Reading a nanobody interface with an FeS cluster biogenesis domain-containing protein

A glutamate sits at the end of a helix in our target, a bacterial FeS cluster biogenesis domain-containing protein. The starting nanobody rests its CDR2 loop against this residue, while CDR3 pairs backbone to backbone with a nearby strand.

Target sequence: MDIQIKSSRSVLATDSAVKKLVELKAEESNEDSFLRMGVKPGGCSGLSYEMFFDTERLQNDVFESYDGVDIGIDSQSLEHIKGSTLDYKEGLMETGFSIDNPNATRTCGCGDSFS

Starting nanobody: EVQLVESGGGLVQPGGSLRLSCAASGFTFSDYSMSWVRQAPGKGLEWIGRILRLGGKEYNPSLESLVTISRDNSKNTLYLQMNSLRAEDTATYYCARILKLSLNPYIIHSLDVWGQGTTVTVSS

Backbone model:
């Protein structure tokens, strides 16, 4: 292919995050479930991430498809988390999801909030 | 009516063990992941752990050596086994149903149905 269209996704998820999300999605009884990523006021840094499996797809949601799971973002949250990378780490020193958000100027030590 | 009822609390000496039960009714218990949460007097809510619909378990790292969560779907019952209890484990213990599975298990906003709690007092 001589021309490659560069895709700009609203958020990125690493292969390890996608694999873990698929495992967690299997805990949902509805195959239409997707990961909702959003922000709300709160936390030590002013905004908190909110990430949970949901089935309600709203008209203004933005969706990104990955192998086995979709990620949906409401339009208000998109401004805050666009360009972020969702990662999953599994190891002796650290296990869990993390977000690398280029829009954040400060993050809480736990990584669950930003400003 | 969807209900969760905790039982098995009481007075226990330091170093002792206690098994709490949570009886579920009014919904298909096996379709839901479940969580345990506690609140010490004058403190905020503290997540203990969760057991997923298919049996996976996740614990608060600070409590992992002290607690074990299990479920018996045939009895619609969630359990919390606590060992080597200390005075700081004095709290009201709640079971709760997970409405939407969160990536961060410490987030308790996804818990839609809560029991009234059972009180555990650890005192000599």
């Amino acid at each position: 292919m001589d021309i490659q269209i560069k895709s700009s996704r609203s958020v990125l998820a690493t292969d390890s995050a996608v694999k873990k999300l698929v495992e967690l999605k299997a805990e949902e009884s509805n195959e239409d479930s997707f990961l909702r990523m959003g922000v709300k006021p709160g936390g030590c840094s002013g905004l908190s991430y909110e990430m949970f499996f949901d089935t309600e797809r709203l008209q203004n949601d933005v969706f990104e498809s990955y192998d086995g799971v979709d990620i949906g973002i409401d339009s208000q949250s998109l401004e805050h988390i666009k360009g972020s990378t969702l990662d999953y780490k599994e190891g002796l020193m650290e296990t869990g999801f993390s977000i690398d958000n280029p829009n954040a100027t400060r993050t809480c030590g736990c990584g669950d909030s930003f400003s | 009516e969807v209900q969760l009822v905790e039982s098995g609390g009481g007075l226990v000496q330091p170093g002792g063990s206690l098994r709490l039960s949570c009886a579920a009714s009014g919904f298909t218990f096996s379709d839901y992941s479940m969580s345990w949460v506690r609140q010490a007097p004058g403190k905020g809510l503290e997540w203990i752990g969760r057991i997923l619909r298919l049996g996976g378990k996740e614990y608060n790292p600070s409590l992992e050596s002290l607690v074990t969560i299990s479920r018996d779907n045939s009895k619609n019952t969630l359990y919390l086994q606590m060992n080597s209890l200390r005075a700081e484990d004095t709290a009201t213990y709640y079971c709760a149903r997970i409405l939407k599975l969160s990536l961060n298990p410490y987030i308790i906003h996804s818990l839609d149905v809560w029991g009234q709690g059972t009180t555990v007092t650890v005192s000599s």

Every structure and binding effect here comes from computation, and none has been measured. Numbering is sequential along each chain and follows no antibody scheme. Swaps are always in the binder, and each mutant is built from and compared with the incumbent, the best design so far.

1. L54K/L103V alters both loops. In CDR2, L54 lies against target E27 and hydrogen-bonds to it through the backbone. In CDR3, L103 nestles among target L21, L35, M51 and F97 and pairs backbones with M51. Make these swaps and the nanobody ends up a far weaker predicted binder. No reliable pose emerges. Both swaps plausibly cost hydrophobic contact, but their effects cannot be separated.

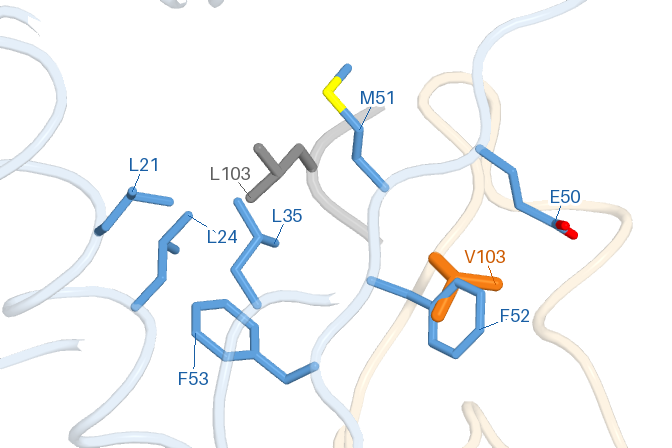
L103V laid onto the incumbent's pose near target L21, L35 and M51, with the old side chain gray, the new one orange and target residues blue. In every panel, a dashed line is a polar contact in that particular model; some don't hold up in repeat predictions, and the text doesn't count them.

2. L54D replaces only the leucine that leans on target E27. Binding-wise, this mutant is predicted to be severely impaired. It cannot be placed with confidence; a likely reason is that aspartate gives up nonpolar surface and brings a negative charge beside the glutamate.

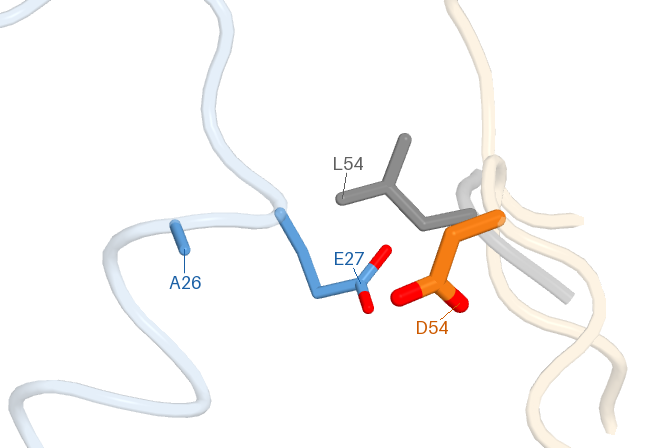
L54D laid onto the incumbent's pose beside target A26 and E27.

3. L103Y puts an aromatic ring where leucine meets target L21, L35, M51 and F97. The predicted affinity trails the incumbent's by a wide margin. The binding mode becomes uncertain, perhaps because tyrosine is too bulky and polar for this hydrophobic pocket.

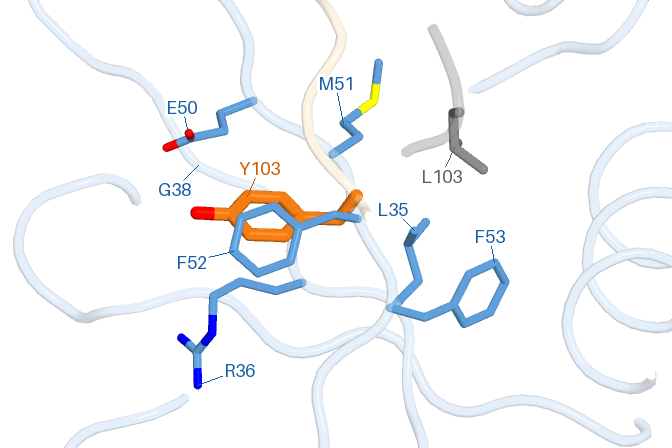
L103Y laid onto the incumbent's pose near target L35, M51 and F53.

4. R53I changes a CDR2 arginine that only grazes target E27, E28 and S29. Swap it in and the modelled binder ends up much weaker. No convincing complex forms. Such light contacts hardly explain the loss, though this acidic patch may prefer a side chain capable of hydrogen bonding.

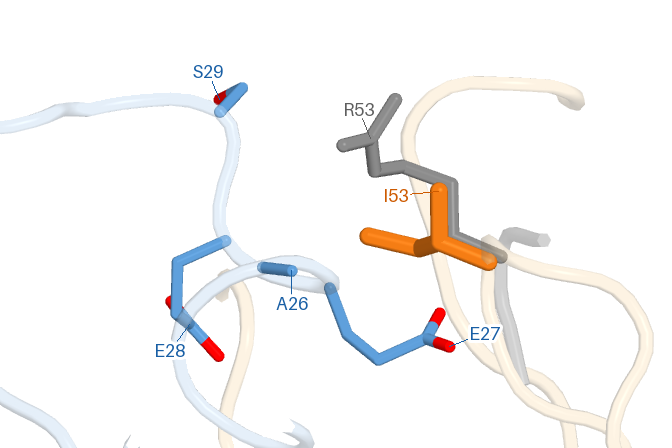
R53I laid onto the incumbent's pose beside target E27, E28 and S29.

5. K100R/L101P/H109G reworks CDR3. K100 contacts target F52 and forms a salt bridge with D54; L101 touches target E28 and F53, pairing backbones with the latter; H109 has no steady partner. Predicted binding is badly impaired, with no dependable pose. Proline is a reasonable suspect, since it lacks the amide hydrogen used in strand pairing, but it is not tested alone.

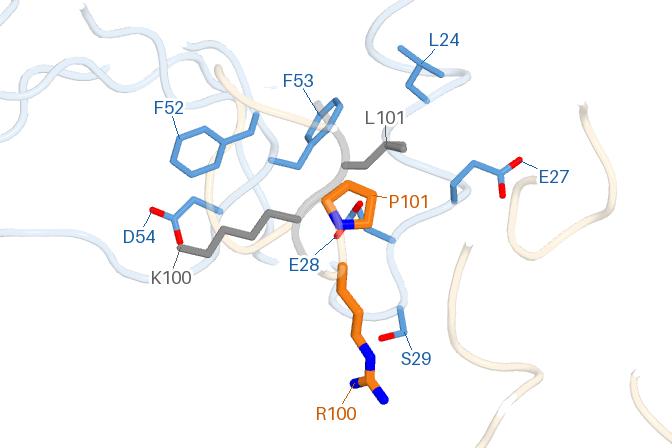
L101P and K100R laid onto the incumbent's pose near target F52, F53 and D54.

6. N104S shortens a CDR3 residue that hydrogen-bonds to target D112. The computed affinity falls far below the incumbent's, and the model cannot settle on a placement. Asparagine may help shape the loop, so the D112 bond need not be the explanation.

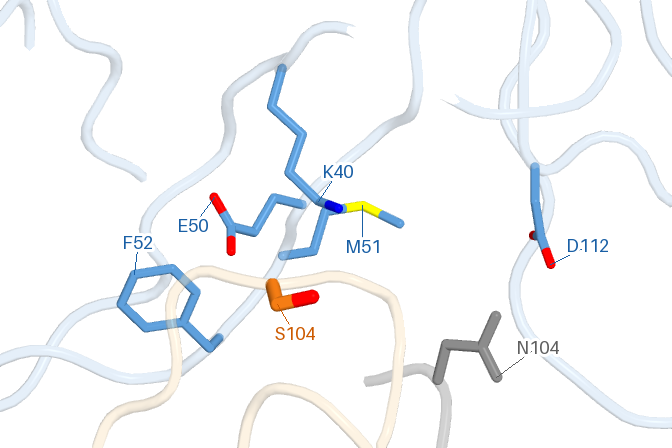
N104S laid onto the incumbent's pose near target K40, E50 and D112.

7. L101G/L103V/H109L changes the leucine against target E28 and F53, the leucine in the pocket, and a histidine with no lasting contact. With these swaps the nanobody is expected to bind far more weakly. Its position is unresolved. Trimming both leucines probably strips away much of the hydrophobic contact, although no single swap can be blamed.

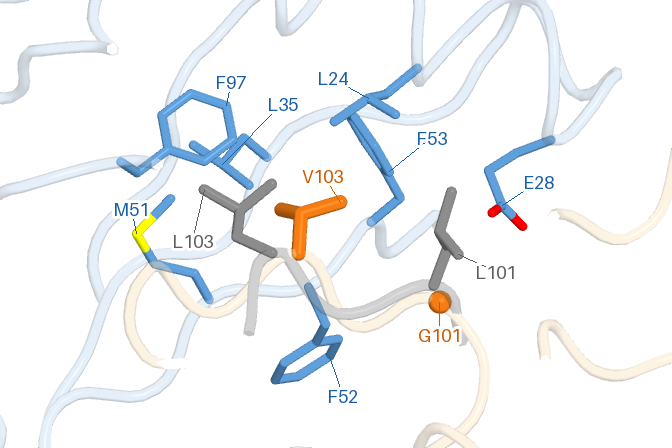
L103V and L101G with target L24, L35, M51, F53 and F97.

8. I108L exchanges isomers at a CDR3 position with no steady target contact. Binding-wise, the mutant is predicted to be improved, and it becomes the incumbent. L108 finds no partner either, and the bond from binder N104 to target D112 disappears, so that bond looks dispensable. The contacts do not explain the gain; moving the side-chain branch away from the backbone may ease the loop's conformation.

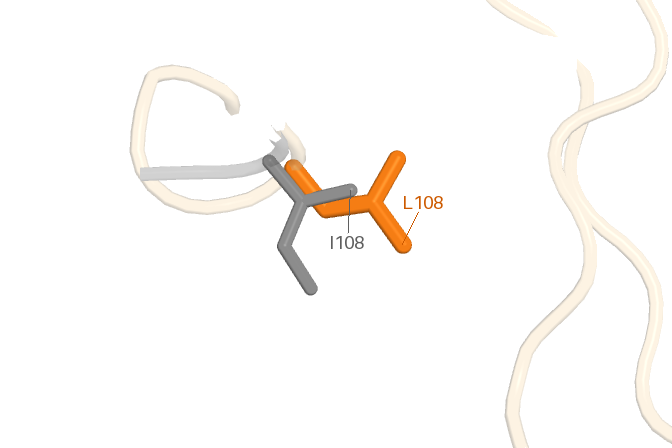
I108L, with no target residue close enough to draw.

9. G56T/I107D changes a CDR2 glycine whose backbone hydrogen-bonds to target E27, and a CDR3 isoleucine with no regular partner. The predicted affinity exceeds the incumbent's, and both swaps carry forward. T56 bonds to E27 through its side chain, while D107 makes no steady contact. Binder R53 gains a backbone bond to E27, and binder L101 trades target E28 for L24. A richer network around E27 may be responsible, but the swaps share the credit.

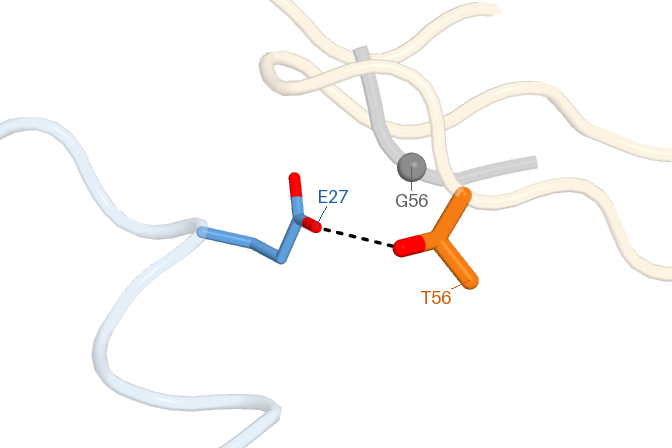
G56T beside target E27.

10. L52R puts a positive charge on a CDR2 position where leucine rests against target E27. Swap it in and the nanobody ends up a much weaker binder in the prediction. No trustworthy pose remains. Opposite charges do not guarantee a gain: this spot probably needs compact, nonpolar packing.

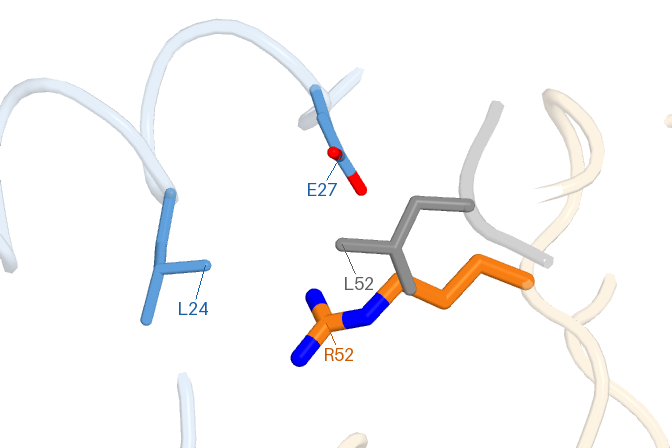
L52R near target L24 and E27.

11. L103M/H109D changes the pocket leucine and a histidine that now brushes target K40. Computed binding is impaired. M103 keeps the leucine's contacts and adds target L24 and F53. Binder D109 and D107 both form salt bridges with K40, while binder K100 loses its bridge to target D54. Methionine's flexibility or the cost of desolvating charges may outweigh the added contacts; the pair leaves this open.

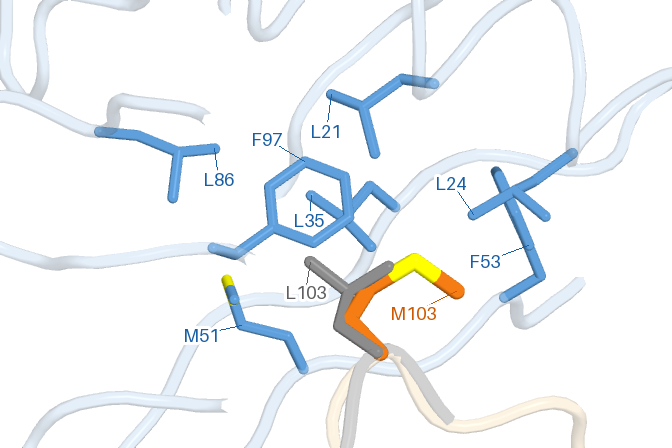
L103M among target L21, L24, L35, M51, F53 and F97.

12. R53Q replaces an arginine that by now hydrogen-bonds to the backbone of target A26, E27 and E28, lies against S29, and bonds to E27 through its own backbone. The expected affinity lags far behind the incumbent's. No clear pose is found. Polarity alone is apparently insufficient, and glutamine may hold its bonding groups in the wrong place.

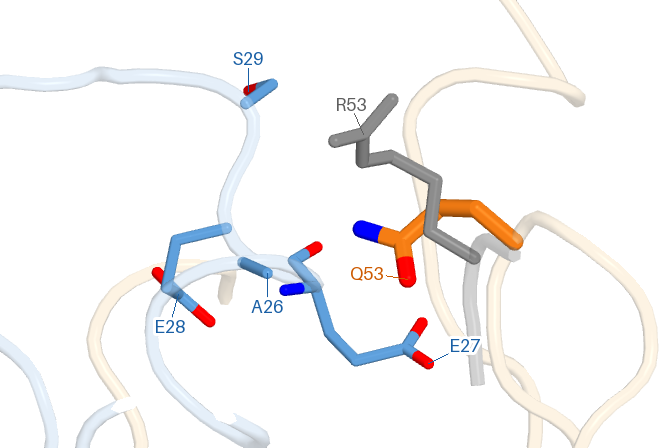
R53Q laid onto the incumbent's pose beside target A26, E27, E28 and S29.

13. T56R replaces the threonine that hydrogen-bonds to target E27. With arginine there, the binder is modelled as far weaker. It has no reliable placement, which suggests that a position accepting glycine or threonine cannot accommodate so long a side chain.

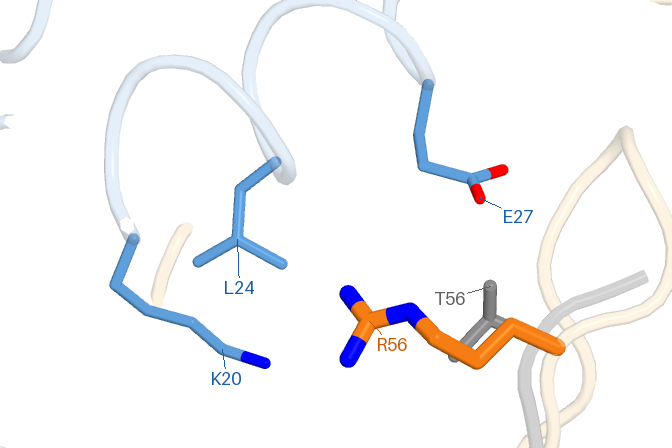
T56R laid onto the incumbent's pose near target K20, L24 and E27.

14. D31S/R53T/S110G spans all three loops. In CDR1, D31 skims target S29; R53 holds the target backbone from A26 to E28; in CDR3, S110 has no stable contact. Binding-wise, the prediction is improved, making this the incumbent. T53 hydrogen-bonds to both the side chain and backbone of E27 and retains its own backbone bond. S31 still skims S29, and G110 remains unengaged. Binder L54 gains packing against target A26, while binder K100 loses its salt bridge to target D54. Threonine may let CDR2 fit more closely, though the other swaps could contribute.

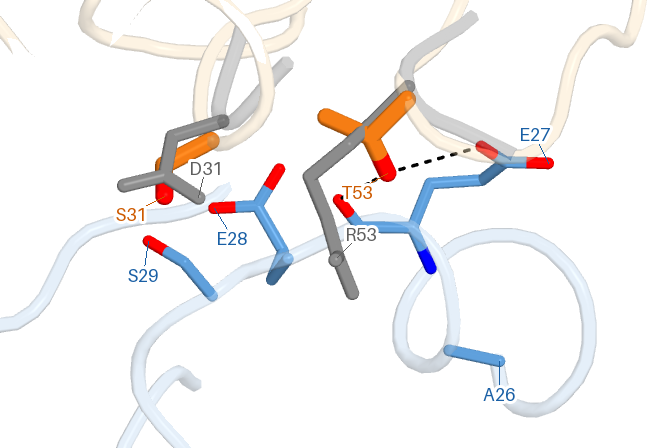
R53T and D31S with target A26, E27, E28 and S29.

15. L54K, now alone, changes the leucine that covers target A26 and E27. The predicted affinity trails the incumbent's. K54 keeps the E27 contacts but exchanges packing on A26 for a hydrogen bond to its backbone, and binder L101 regains target E28. Nonpolar packing seems worth more here than the added bond.

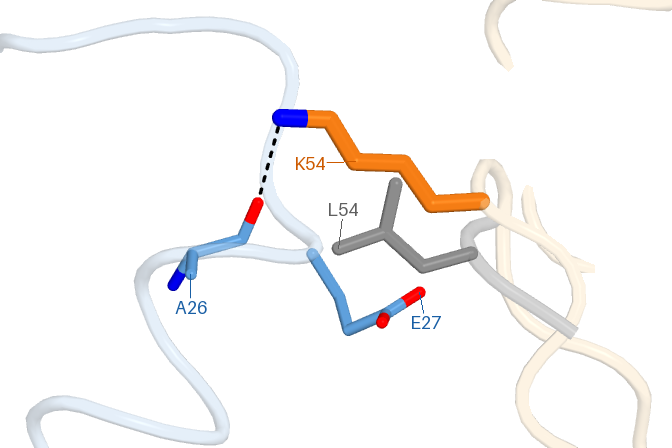
L54K beside target A26 and E27.

16. T53R/L54K/H109D changes the threonine bonded to target E27, the leucine over A26 and E27, and a histidine now hydrogen-bonded to target K40. Swap these in and the nanobody ends up a weaker predicted binder. R53 bonds to the backbone of E27 and E28 but lacks threonine's side-chain bond to the E27 carboxylate, and K54 again gives up packing on A26. D109 forms a salt bridge with K40 but sits near target E50, where repulsion may offset the attraction. Any of the three could contribute.

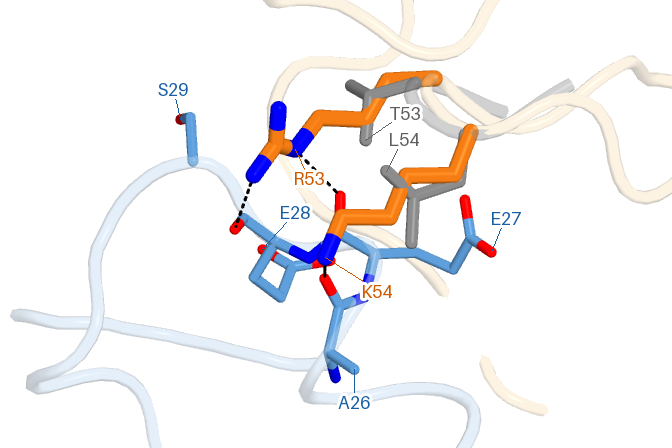
T53R and L54K with target A26, E27, E28 and S29.

The best design overall is mutant 14, which carries D31S/R53T/G56T/I107D/I108L/S110G. It is predicted to bind far better than the start, with moderate confidence in the modelled interface.

Final nanobody: EVQLVESGGGLVQPGGSLRLSCAASGFTFSSYSMSWVRQAPGKGLEWIGRILTLGTKEYNPSLESLVTISRDNSKNTLYLQMNSLRAEDTATYYCARILKLSLNPYDLHGLDVWGQGTTVTVSS

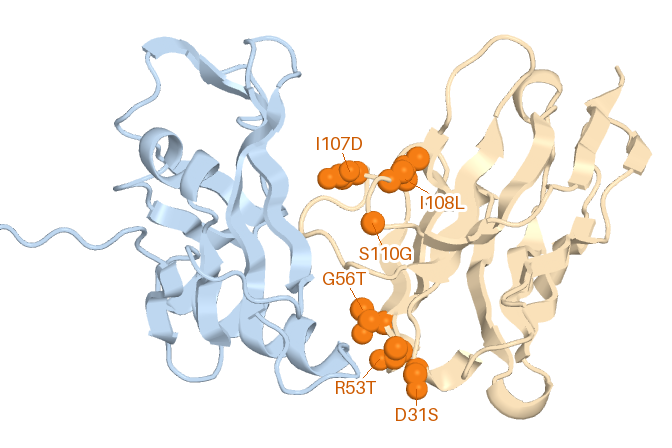
The final complex, with the target pale blue, the binder pale orange and side chains that differ from the start as orange spheres.

What does this target want? Around its E27, the predictions favor a CDR2 with leucines at 52 and 54 for packing and short hydroxyl side chains at 53 and 56 for hydrogen bonds, although each threonine arrives alongside other swaps. They disfavor arginine at 52 or 56, either charge at 54, and isoleucine or glutamine at 53.

Along the target strand from M51 to F53, they favor a CDR3 that pairs backbones through L101 and L103, with K100 against target F52 and S102 bonded to the M51 backbone. Leucine is the preferred pocket residue at binder 103, asparagine beats serine at 104, and leucine beats isoleucine at 108 without steadily touching the target. Binder H109 supplies a hydrogen bond to target K40; an acid in this region, including the retained D107, must contend with nearby target E50. Above all, the predictions favor preserving the strand pairing and its two leucines, avoiding proline or glycine at 101 and a smaller or aromatic side chain at 103.